A phenylalanine at the end of a helix stands out in the binding site of the target, a winged helix-turn-helix domain-containing protein. Loops from both chains of the starting antibody Fv gather around it.

Target sequence: MPLKPLKRNSQCARLLEYLQAGGSVTSFEAYAKFGITQLAARITELEGRGVVIARAGEENNGARYVRYSMGVEA

Starting design: VH: QVQLQQPGAELVKPGASVKLSCKASGYNFNRNFMNWVKQRPGQGLEWIGNILPGEGFIHYNEKFKNKATLTVDTSSSTAYMQLSSLTSDDSAVYYCANSNYLGFYWGQGTLVTVSA VL: DIVMTQAAPSVPVTPGESVSISCRSSKSLSLADGLSLLYWFLQRPGQSPQLLIYRASNRASGVPDRFSGSGSGTAFTLRISRVEAEDVGVYYCLQDLHNPYTFGAGTKLELK

Modelled complex:
């Protein structure tokens, strides 16, 4: 079944609401869960709009991954 | 077409471990979650956890974190679940299921029977 | 954990009737632009579950158009128009938005 490309505004909105609800995501998970192909770019767009996003480095199978989440404000 | 091949049955003794297999074909194994689901006889469905094979990250239902161990062999497109310290409560059908935001597709299940 | 509630454990039907099966979640399953990570499955006797509906309203390939899904937020409905004998079994909803993924307890569709 052919995939319909998700629009960038829709990707950012889905991602923001997921993160606000306590979710976290890596690039592969973002693709599998939401069809988001350029997670880092969507994160940068959200940060440009003032969203505070935490990053955690994760390593598996000799590769490095970044897990994105929204922390609780201090 | 998505195909998930599981052995039909496993008979095991209490206290032992069993490693269940799920051989996948017909889709990109590395880019889809592989889920494991338990169904006791006559009962509903319970999610055990999943693995995203390309990254290797695993998410467990906390209820199963000390019971199940999920692994994959990406070269053979095969997912595994090891169940440890088996008791009669572990007797169930165990399904593997591939998922992404476009679908959720099931294997035929493996019946695990724990009997002395 | 998100609790998924299917209030009716069984629904008796006569072939040709239309029925609705409900599923409610303890938290919203909907994201912006109407994305809802909610599935419906049918498990026929002796079989593995079969995907009917993904993302609340999208019919899976090969599923007859008499099956339709609707709803958003915390309330979802599977509608089966003109029930056929082959539709008997247990219907489950599943959310996979938040870990752990959780199923409803199931609704058994039975012939009267």
């Amino acid at each position: 079944m052919p995939l319909k490309p998700l629009k960038r505004n829709s990707q950012c909105a889905r991602l923001l609401e997921y993160l606000q609800a306590g979710g976290s995501v890596t690039s592969f998970e973002a693709y599998a869960k939401f069809g988001i192909t350029q997670l880092a770019a969507r994160i940068t767009e959200l940060e440009g709009r003032g969203v505070v996003i935490a990053r955690a480095g994760e390593e598996n199978n000799g590769a490095r991954y970044v897990r994105y989440s929204m922390g609780v404000e201090a | 077409q998505v195909q998930l091949q599981q052995p039909g049955a496993e008979l095991v003794k209490p206290g032992a471990s069993v490693k269940l297999s799920c051989k996948a074909s017909g889709y990109n194994f590395n880019r889809n979650f592989m889920n494991w689901v338990k169904q006791r006889p006559g009962q509903g469905l319970e999610w055990i956890g999943n693995i995203l094979p390309g990254e290797g990250f695993i998410h467990y239902n906390e209820k199963f974190k000390n019971k199940a161990t999920l692994t994959v062999d990406t070269s053979s497109s095969t997912a595994y679940m090891q169940l440890s310290s088996l008791t009669s409560d572990d007797s169930a059908v165990y399904y593997c299921a591939n998922s992404n935001y476009l679908g959720f597709y099931w294997g035929q299940g493996t019946l695990v029977t724990v009997s002395a | 954990d998100i609790v998924m509630t299917q209030a009716a454990p069984s629904v008796p039907v006569t072939p040709g009737e239309s029925v609705s099966i409900s599923c409610r979640s303890s938290k919203s399953l909907s994201l912006a632009d109407g994305l809802s990570l909610l599935y419906w499955f049918l498990q026929r006797p002796g079989q593995s579950p079969q995907l009917l509906i993904y993302r609340a309203s999208n019919r899976a390939s090969g599923v007859p158009d008499r099956f339709s899904g609707s709803g958003s937020g915390t309330a979802f409905t599977l509608r089966i128009s003109r029930v056929e004998a082959e539709d008997v079994g247990v219907y489950y909803c599943l959310q996979d938005l938040h870990n752990p993924y959780t199923f409803g307890a199931g609704t058994k569709l039975e012939l009267k």

All structures and binding effects described here come from prediction, not from laboratory measurement. Binder residues carry H: for the heavy chain or L: for the light chain and are numbered sequentially along each, while target residues have no prefix. Each design is made from the best so far, called the template, and compared with it.

Q: Does L:L31F compromise binding relative to the template?

A: No, it is predicted to match the template, which stays unchanged. In CDR-L1, phenylalanine rests against R14, E17, Y18 and F34 just as leucine does, so the larger side chain finds no new partner.

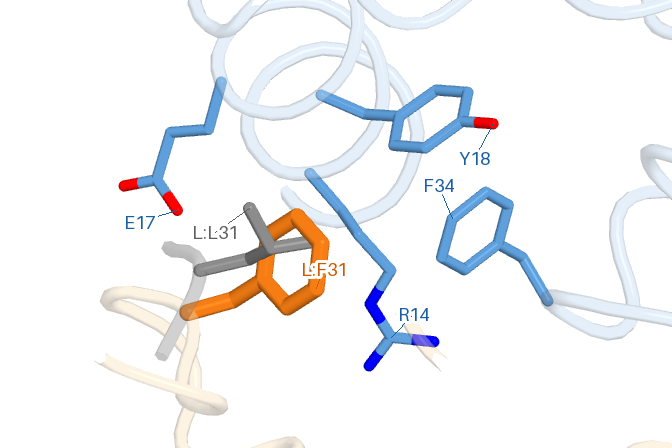
L:L31F beside R14, E17, Y18 and F34, with the old side chain gray, the new one orange and target residues blue. These views use one predicted model apiece and draw its polar contacts as dashes; the discussion ignores those that don't recur across predictions.

Q: Suppose someone swaps in H:E55M. Is that an upgrade for binding?

A: No, a predicted downgrade. This CDR-H2 glutamate hydrogen-bonds to T26 and the F28 backbone and lies against F28 and Y65. Methionine lacks the carboxylate, a plausible cause, but the complex is too uncertain for its contacts to be read.

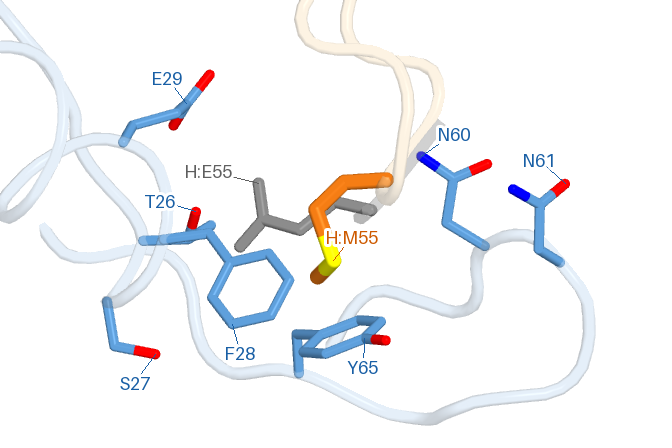
H:E55M with T26, F28, N60 and Y65.

Q: If the template acquires H:R31L+H:E55D+L:A32S, which way does binding move?

A: Upward, by prediction, and this design becomes the template. In CDR-H1, H:L31 keeps the arginine's contact with Y31 and adds F28. The shorter H:D55 retains the hydrogen bond to T26, though not the one to the F28 backbone. In CDR-L1, L:S32 trades contact with A13 for a side-chain hydrogen bond to E17. Nonpolar packing and the new hydroxyl could both help, but no edit can be credited alone.

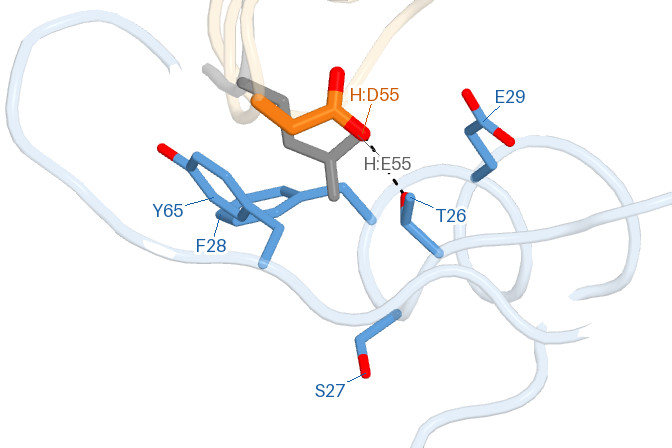
H:E55D with T26, F28, E29 and Y65.

Q: Is L:Y54S affinity-enhancing, affinity-reducing or affinity-neutral?

A: Affinity-neutral as modelled, and it is not kept. Neither tyrosine nor serine at this framework position touches the target consistently, which probably explains the indifference.

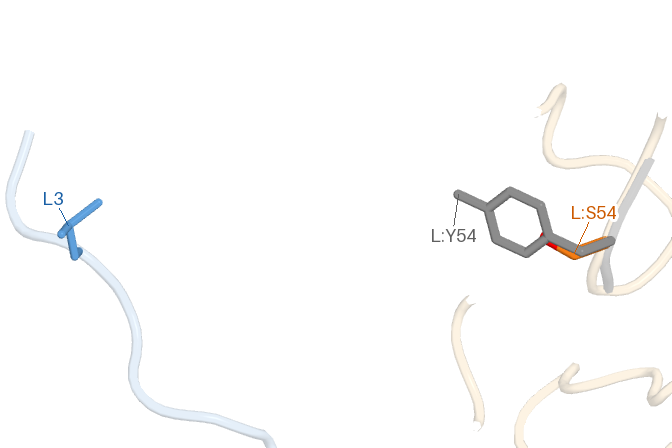
L:Y54S with target residue L3.

Q: Following H:F57N, how does binding compare with the template's?

A: It is predicted to be worse. The CDR-H2 phenylalanine spreads across T26, E58, N60 and Y65, whereas asparagine only grazes E29 and R67. The neighbouring H:G56 also loses its backbone hydrogen bond to N60. A small amide seems unable to cover this surface.

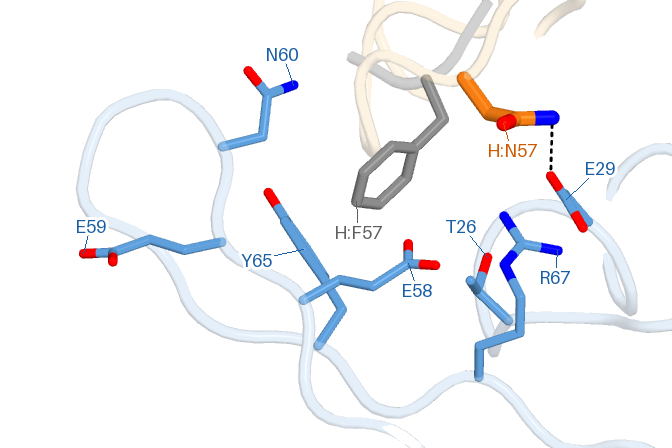
H:F57N with T26, E58, N60, Y65 and R67.

Q: Would you estimate that H:L52M improves, impairs or maintains binding?

A: It improves predicted binding and joins the template. Leucine at this CDR-H2 position meets F28, E29 and A32, while methionine here meets only F28, and L:L97 loses a backbone hydrogen bond to K33. The flexible side chain may fit the ring better, but the contacts do not explain the gain.

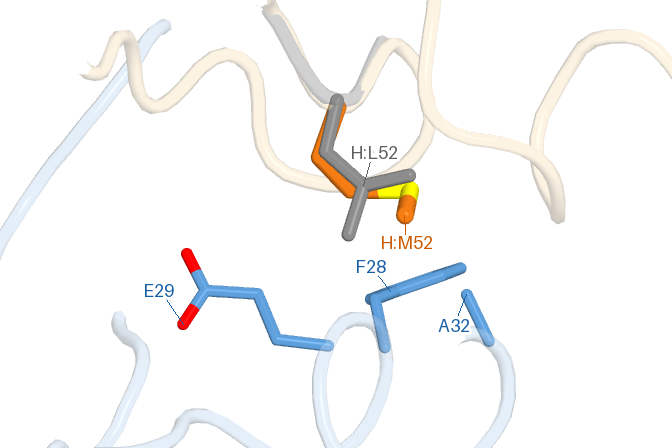
H:L52M with F28, E29 and A32.

Q: Does H:F57L compromise binding relative to the template?

A: Yes, computed binding weakens. Leucine keeps the contact with E58 but lets go of T26, N60 and Y65. Together with the asparagine result, this suggests that the ring's breadth matters and that being hydrophobic is not enough.

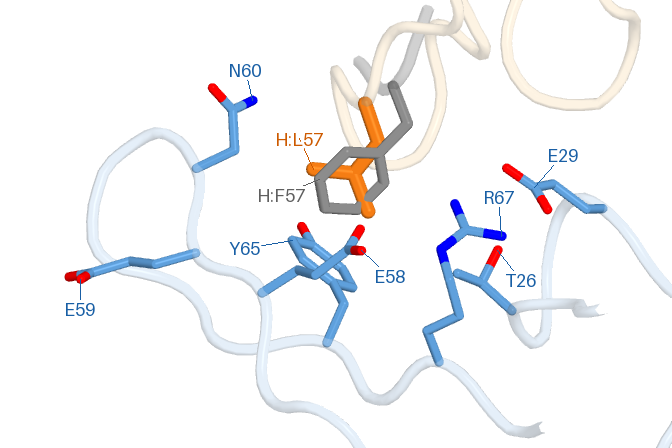
H:F57L with T26, E58, N60 and Y65.

Q: Suppose H:F33E is swapped in. Is that an upgrade?

A: No, a large downgrade in predicted binding. The CDR-H1 ring sits against E29, A32 and K33, while glutamate only brushes A32 and K33. Lost packing and a negative charge near E29 probably outweigh a new hydrogen bond from L:Y101 to K33.

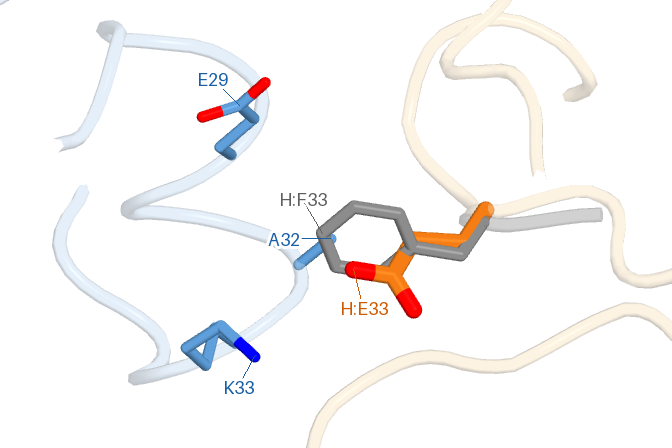
H:F33E with E29, A32 and K33.

Q: If the template takes on H:D55L, in which direction does binding move?

A: Sharply downward, by prediction. Leucine cannot replace the aspartate's hydrogen bond to T26, and no reliable arrangement of the complex emerges. As with methionine, the likely lesson is that this position needs a good hydrogen-bond acceptor, even an acidic one close to E29.

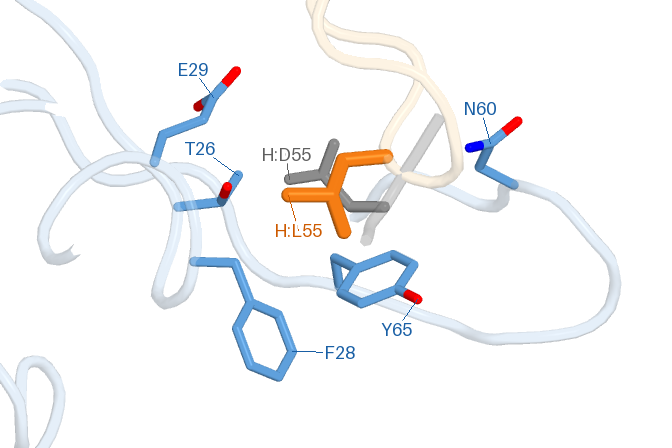
H:D55L with T26, F28, E29 and Y65.

Q: How would you categorise L:S32P+L:D96Y+L:L97K: affinity-enhancing, affinity-reducing or affinity-neutral?

A: Strongly affinity-reducing as modelled. Proline touches A13 and E17 but gives up the serine's hydrogen bonds to E17. In CDR-L3, L:Y96 preserves the backbone hydrogen bond to K33, while L:K97 exchanges packing against Y18 and F34 for a salt bridge with E17. L:L35 also leaves F34. Uncovering these aromatic residues may be costly, though the edits cannot be judged separately.

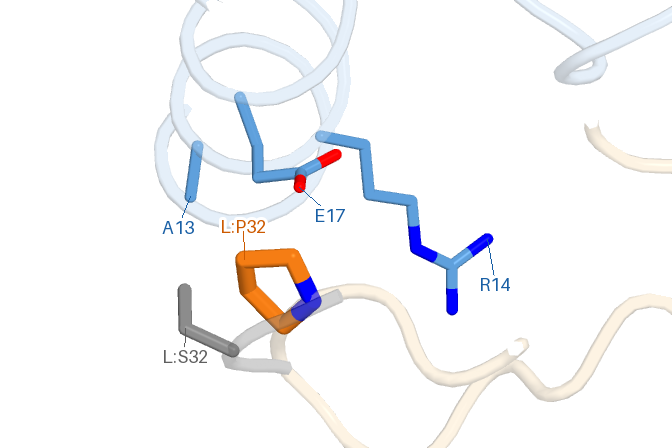
L:S32P with A13, R14 and E17.

Q: After H:F33Y+H:D55W+L:Y101F, how does the binder compare with the template?

A: It is expected to bind far worse, and its placement is too doubtful to give new contacts. The edits add a hydroxyl to the ring against E29, A32 and K33, replace the acid bonded to T26, and remove a CDR-L3 hydroxyl near K33. Earlier results make H:D55W a suspect, without isolating it.

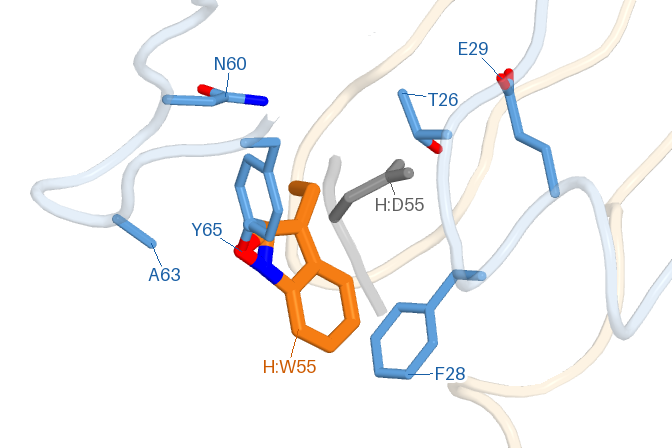
H:D55W with T26, F28, N60 and Y65.

Q: Is H:L31K+H:G54F+L:D33P likely to improve, impair or maintain binding?

A: It greatly impairs predicted binding. H:K31 keeps F28 but loses Y31. In CDR-H2, where glycine hardly reaches the target, H:F54 presses against F28 and makes a backbone hydrogen bond to N60. In CDR-L1, L:P33 loses the aspartate's links to S10 and R14. The binder shifts: H:D55 gains a salt bridge with R67, but it and H:M52 leave F28, and H:F57 leaves T26. Crowding by the new ring is one possible cause.

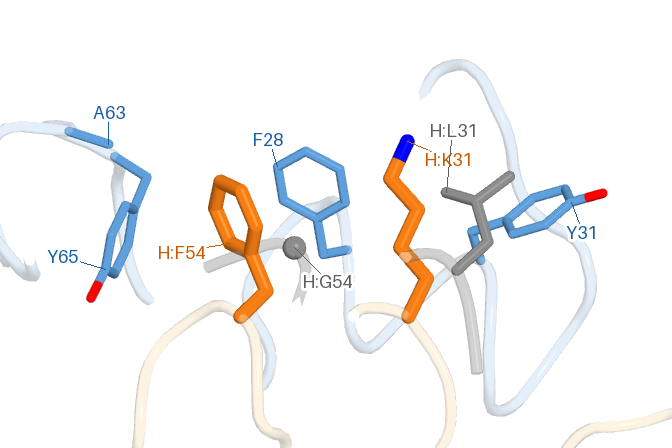
H:L31K+H:G54F with F28, Y31, A63 and Y65.

Q: Does L:L31R compromise binding relative to the template?

A: No, computed binding is comparable, and the template stays. Arginine replaces the leucine's packing against R14, E17 and F34 with a backbone hydrogen bond to E17. L:S30 also bonds to E17, while L:D33 loses its salt bridge with R14. The gains and losses may roughly cancel.

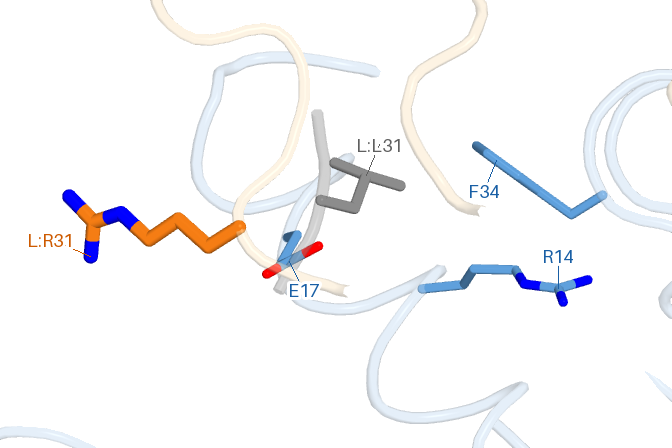
L:L31R with R14, E17 and F34.

Q: Suppose someone introduces H:F33H+H:Y101F+L:L97A. Is that an upgrade for binding?

A: No, a large predicted downgrade, with no dependable model of the complex. Histidine makes the ring against E29, A32 and K33 more polar, the CDR-H3 tyrosine over F34 and G35 loses its hydroxyl, and alanine shortens the side chain touching Y18 and F34. Poorer packing is plausible, but each edit's share is unknown.

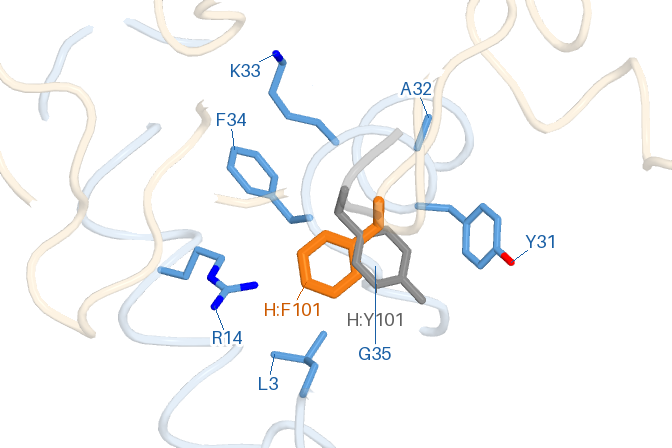
H:Y101F with A32, K33, F34 and G35.

Q: If the template acquires L:D33P alone, where does binding go?

A: Upward, by prediction, and this design becomes the template. Aspartate offers a hydrogen bond to S10 and a salt bridge with R14. Proline instead nestles against S10 and hydrogen-bonds to R14 through its backbone. L:L31 regains Y18, although L:S32 loses its side-chain bond to E17. Proline may steady the loop in a useful shape. The earlier loss with this edit therefore probably stems from its heavy-chain companions or from the combination.

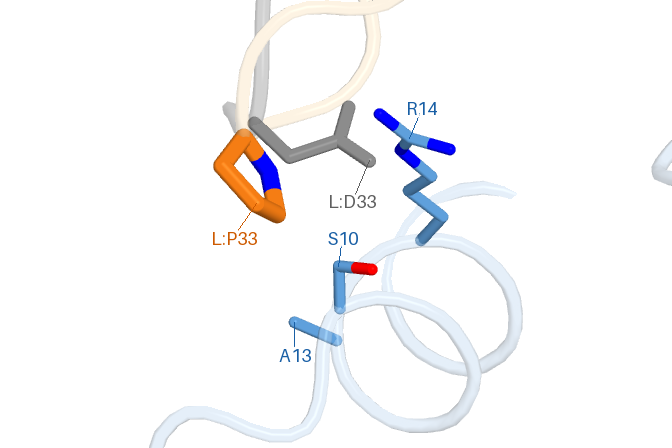
L:D33P with S10, A13 and R14.

Q: Does H:Y101V count as affinity-enhancing, affinity-reducing or affinity-neutral?

A: Affinity-reducing as modelled, so it is dropped. Valine preserves the backbone hydrogen bond with A32 and touches target residues L3 and K33, but loses the tyrosine's packing against A32, F34 and G35. A short, branched side chain seems a poor substitute for a ring over this helix end.

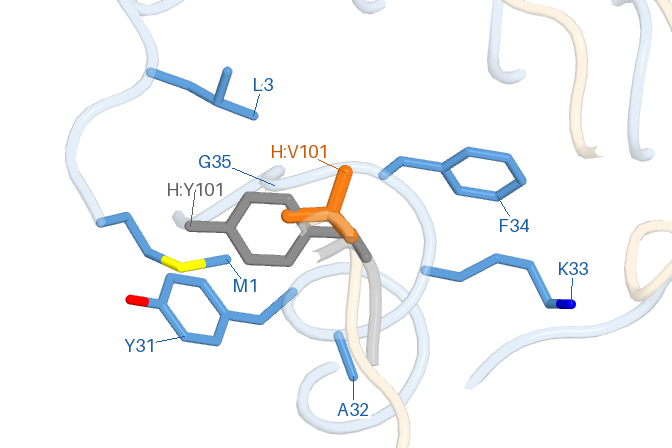
H:Y101V with target residues L3, A32, K33, F34 and G35.

The best design overall carries H:R31L+H:L52M+H:E55D+L:A32S+L:D33P. It is predicted to bind far better than the starting design, with a confidently modelled interface.

Final design: VH: QVQLQQPGAELVKPGASVKLSCKASGYNFNLNFMNWVKQRPGQGLEWIGNIMPGDGFIHYNEKFKNKATLTVDTSSSTAYMQLSSLTSDDSAVYYCANSNYLGFYWGQGTLVTVSA VL: DIVMTQAAPSVPVTPGESVSISCRSSKSLSLSPGLSLLYWFLQRPGQSPQLLIYRASNRASGVPDRFSGSGSGTAFTLRISRVEAEDVGVYYCLQDLHNPYTFGAGTKLELK

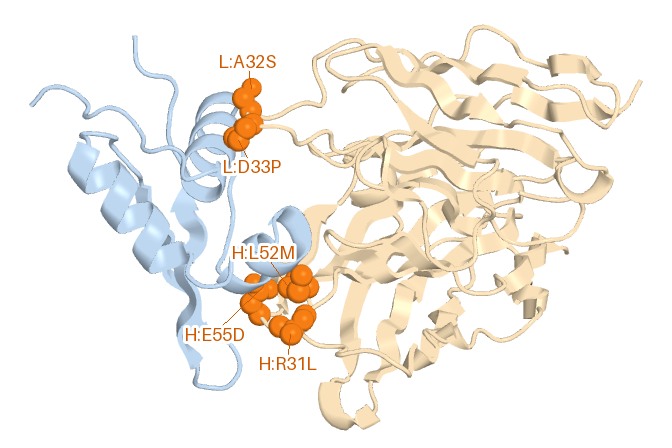
The final complex, with the target pale blue, the binder pale orange and side chains that differ from the start as orange spheres.

Against this target, the predictions favor aromatic heavy-chain side chains around a polar anchor. H:F33 covers E29 and A32, H:F57 spans T26, E58 and Y65, and H:Y101 lies over A32, F34 and G35. The anchor is an acid at H:55 that hydrogen-bonds to T26. Beside F28, methionine is preferred to leucine at H:52, while H:L31, like H:D55 and L:S32, shows a gain only as part of a group.

On the light chain, the predictions favor proline at L:33, next to S10 and R14, and tolerate leucine, phenylalanine or arginine at L:31. Keeping L:S32 bonded to E17 and L:L97 against Y18 looks prudent, as does keeping glycine at H:54, although that evidence comes from combined edits. The clearest changes to avoid for predicted binding are a hydrophobic residue at H:55, an acid at H:33, and smaller, nonaromatic side chains at H:57 or H:101.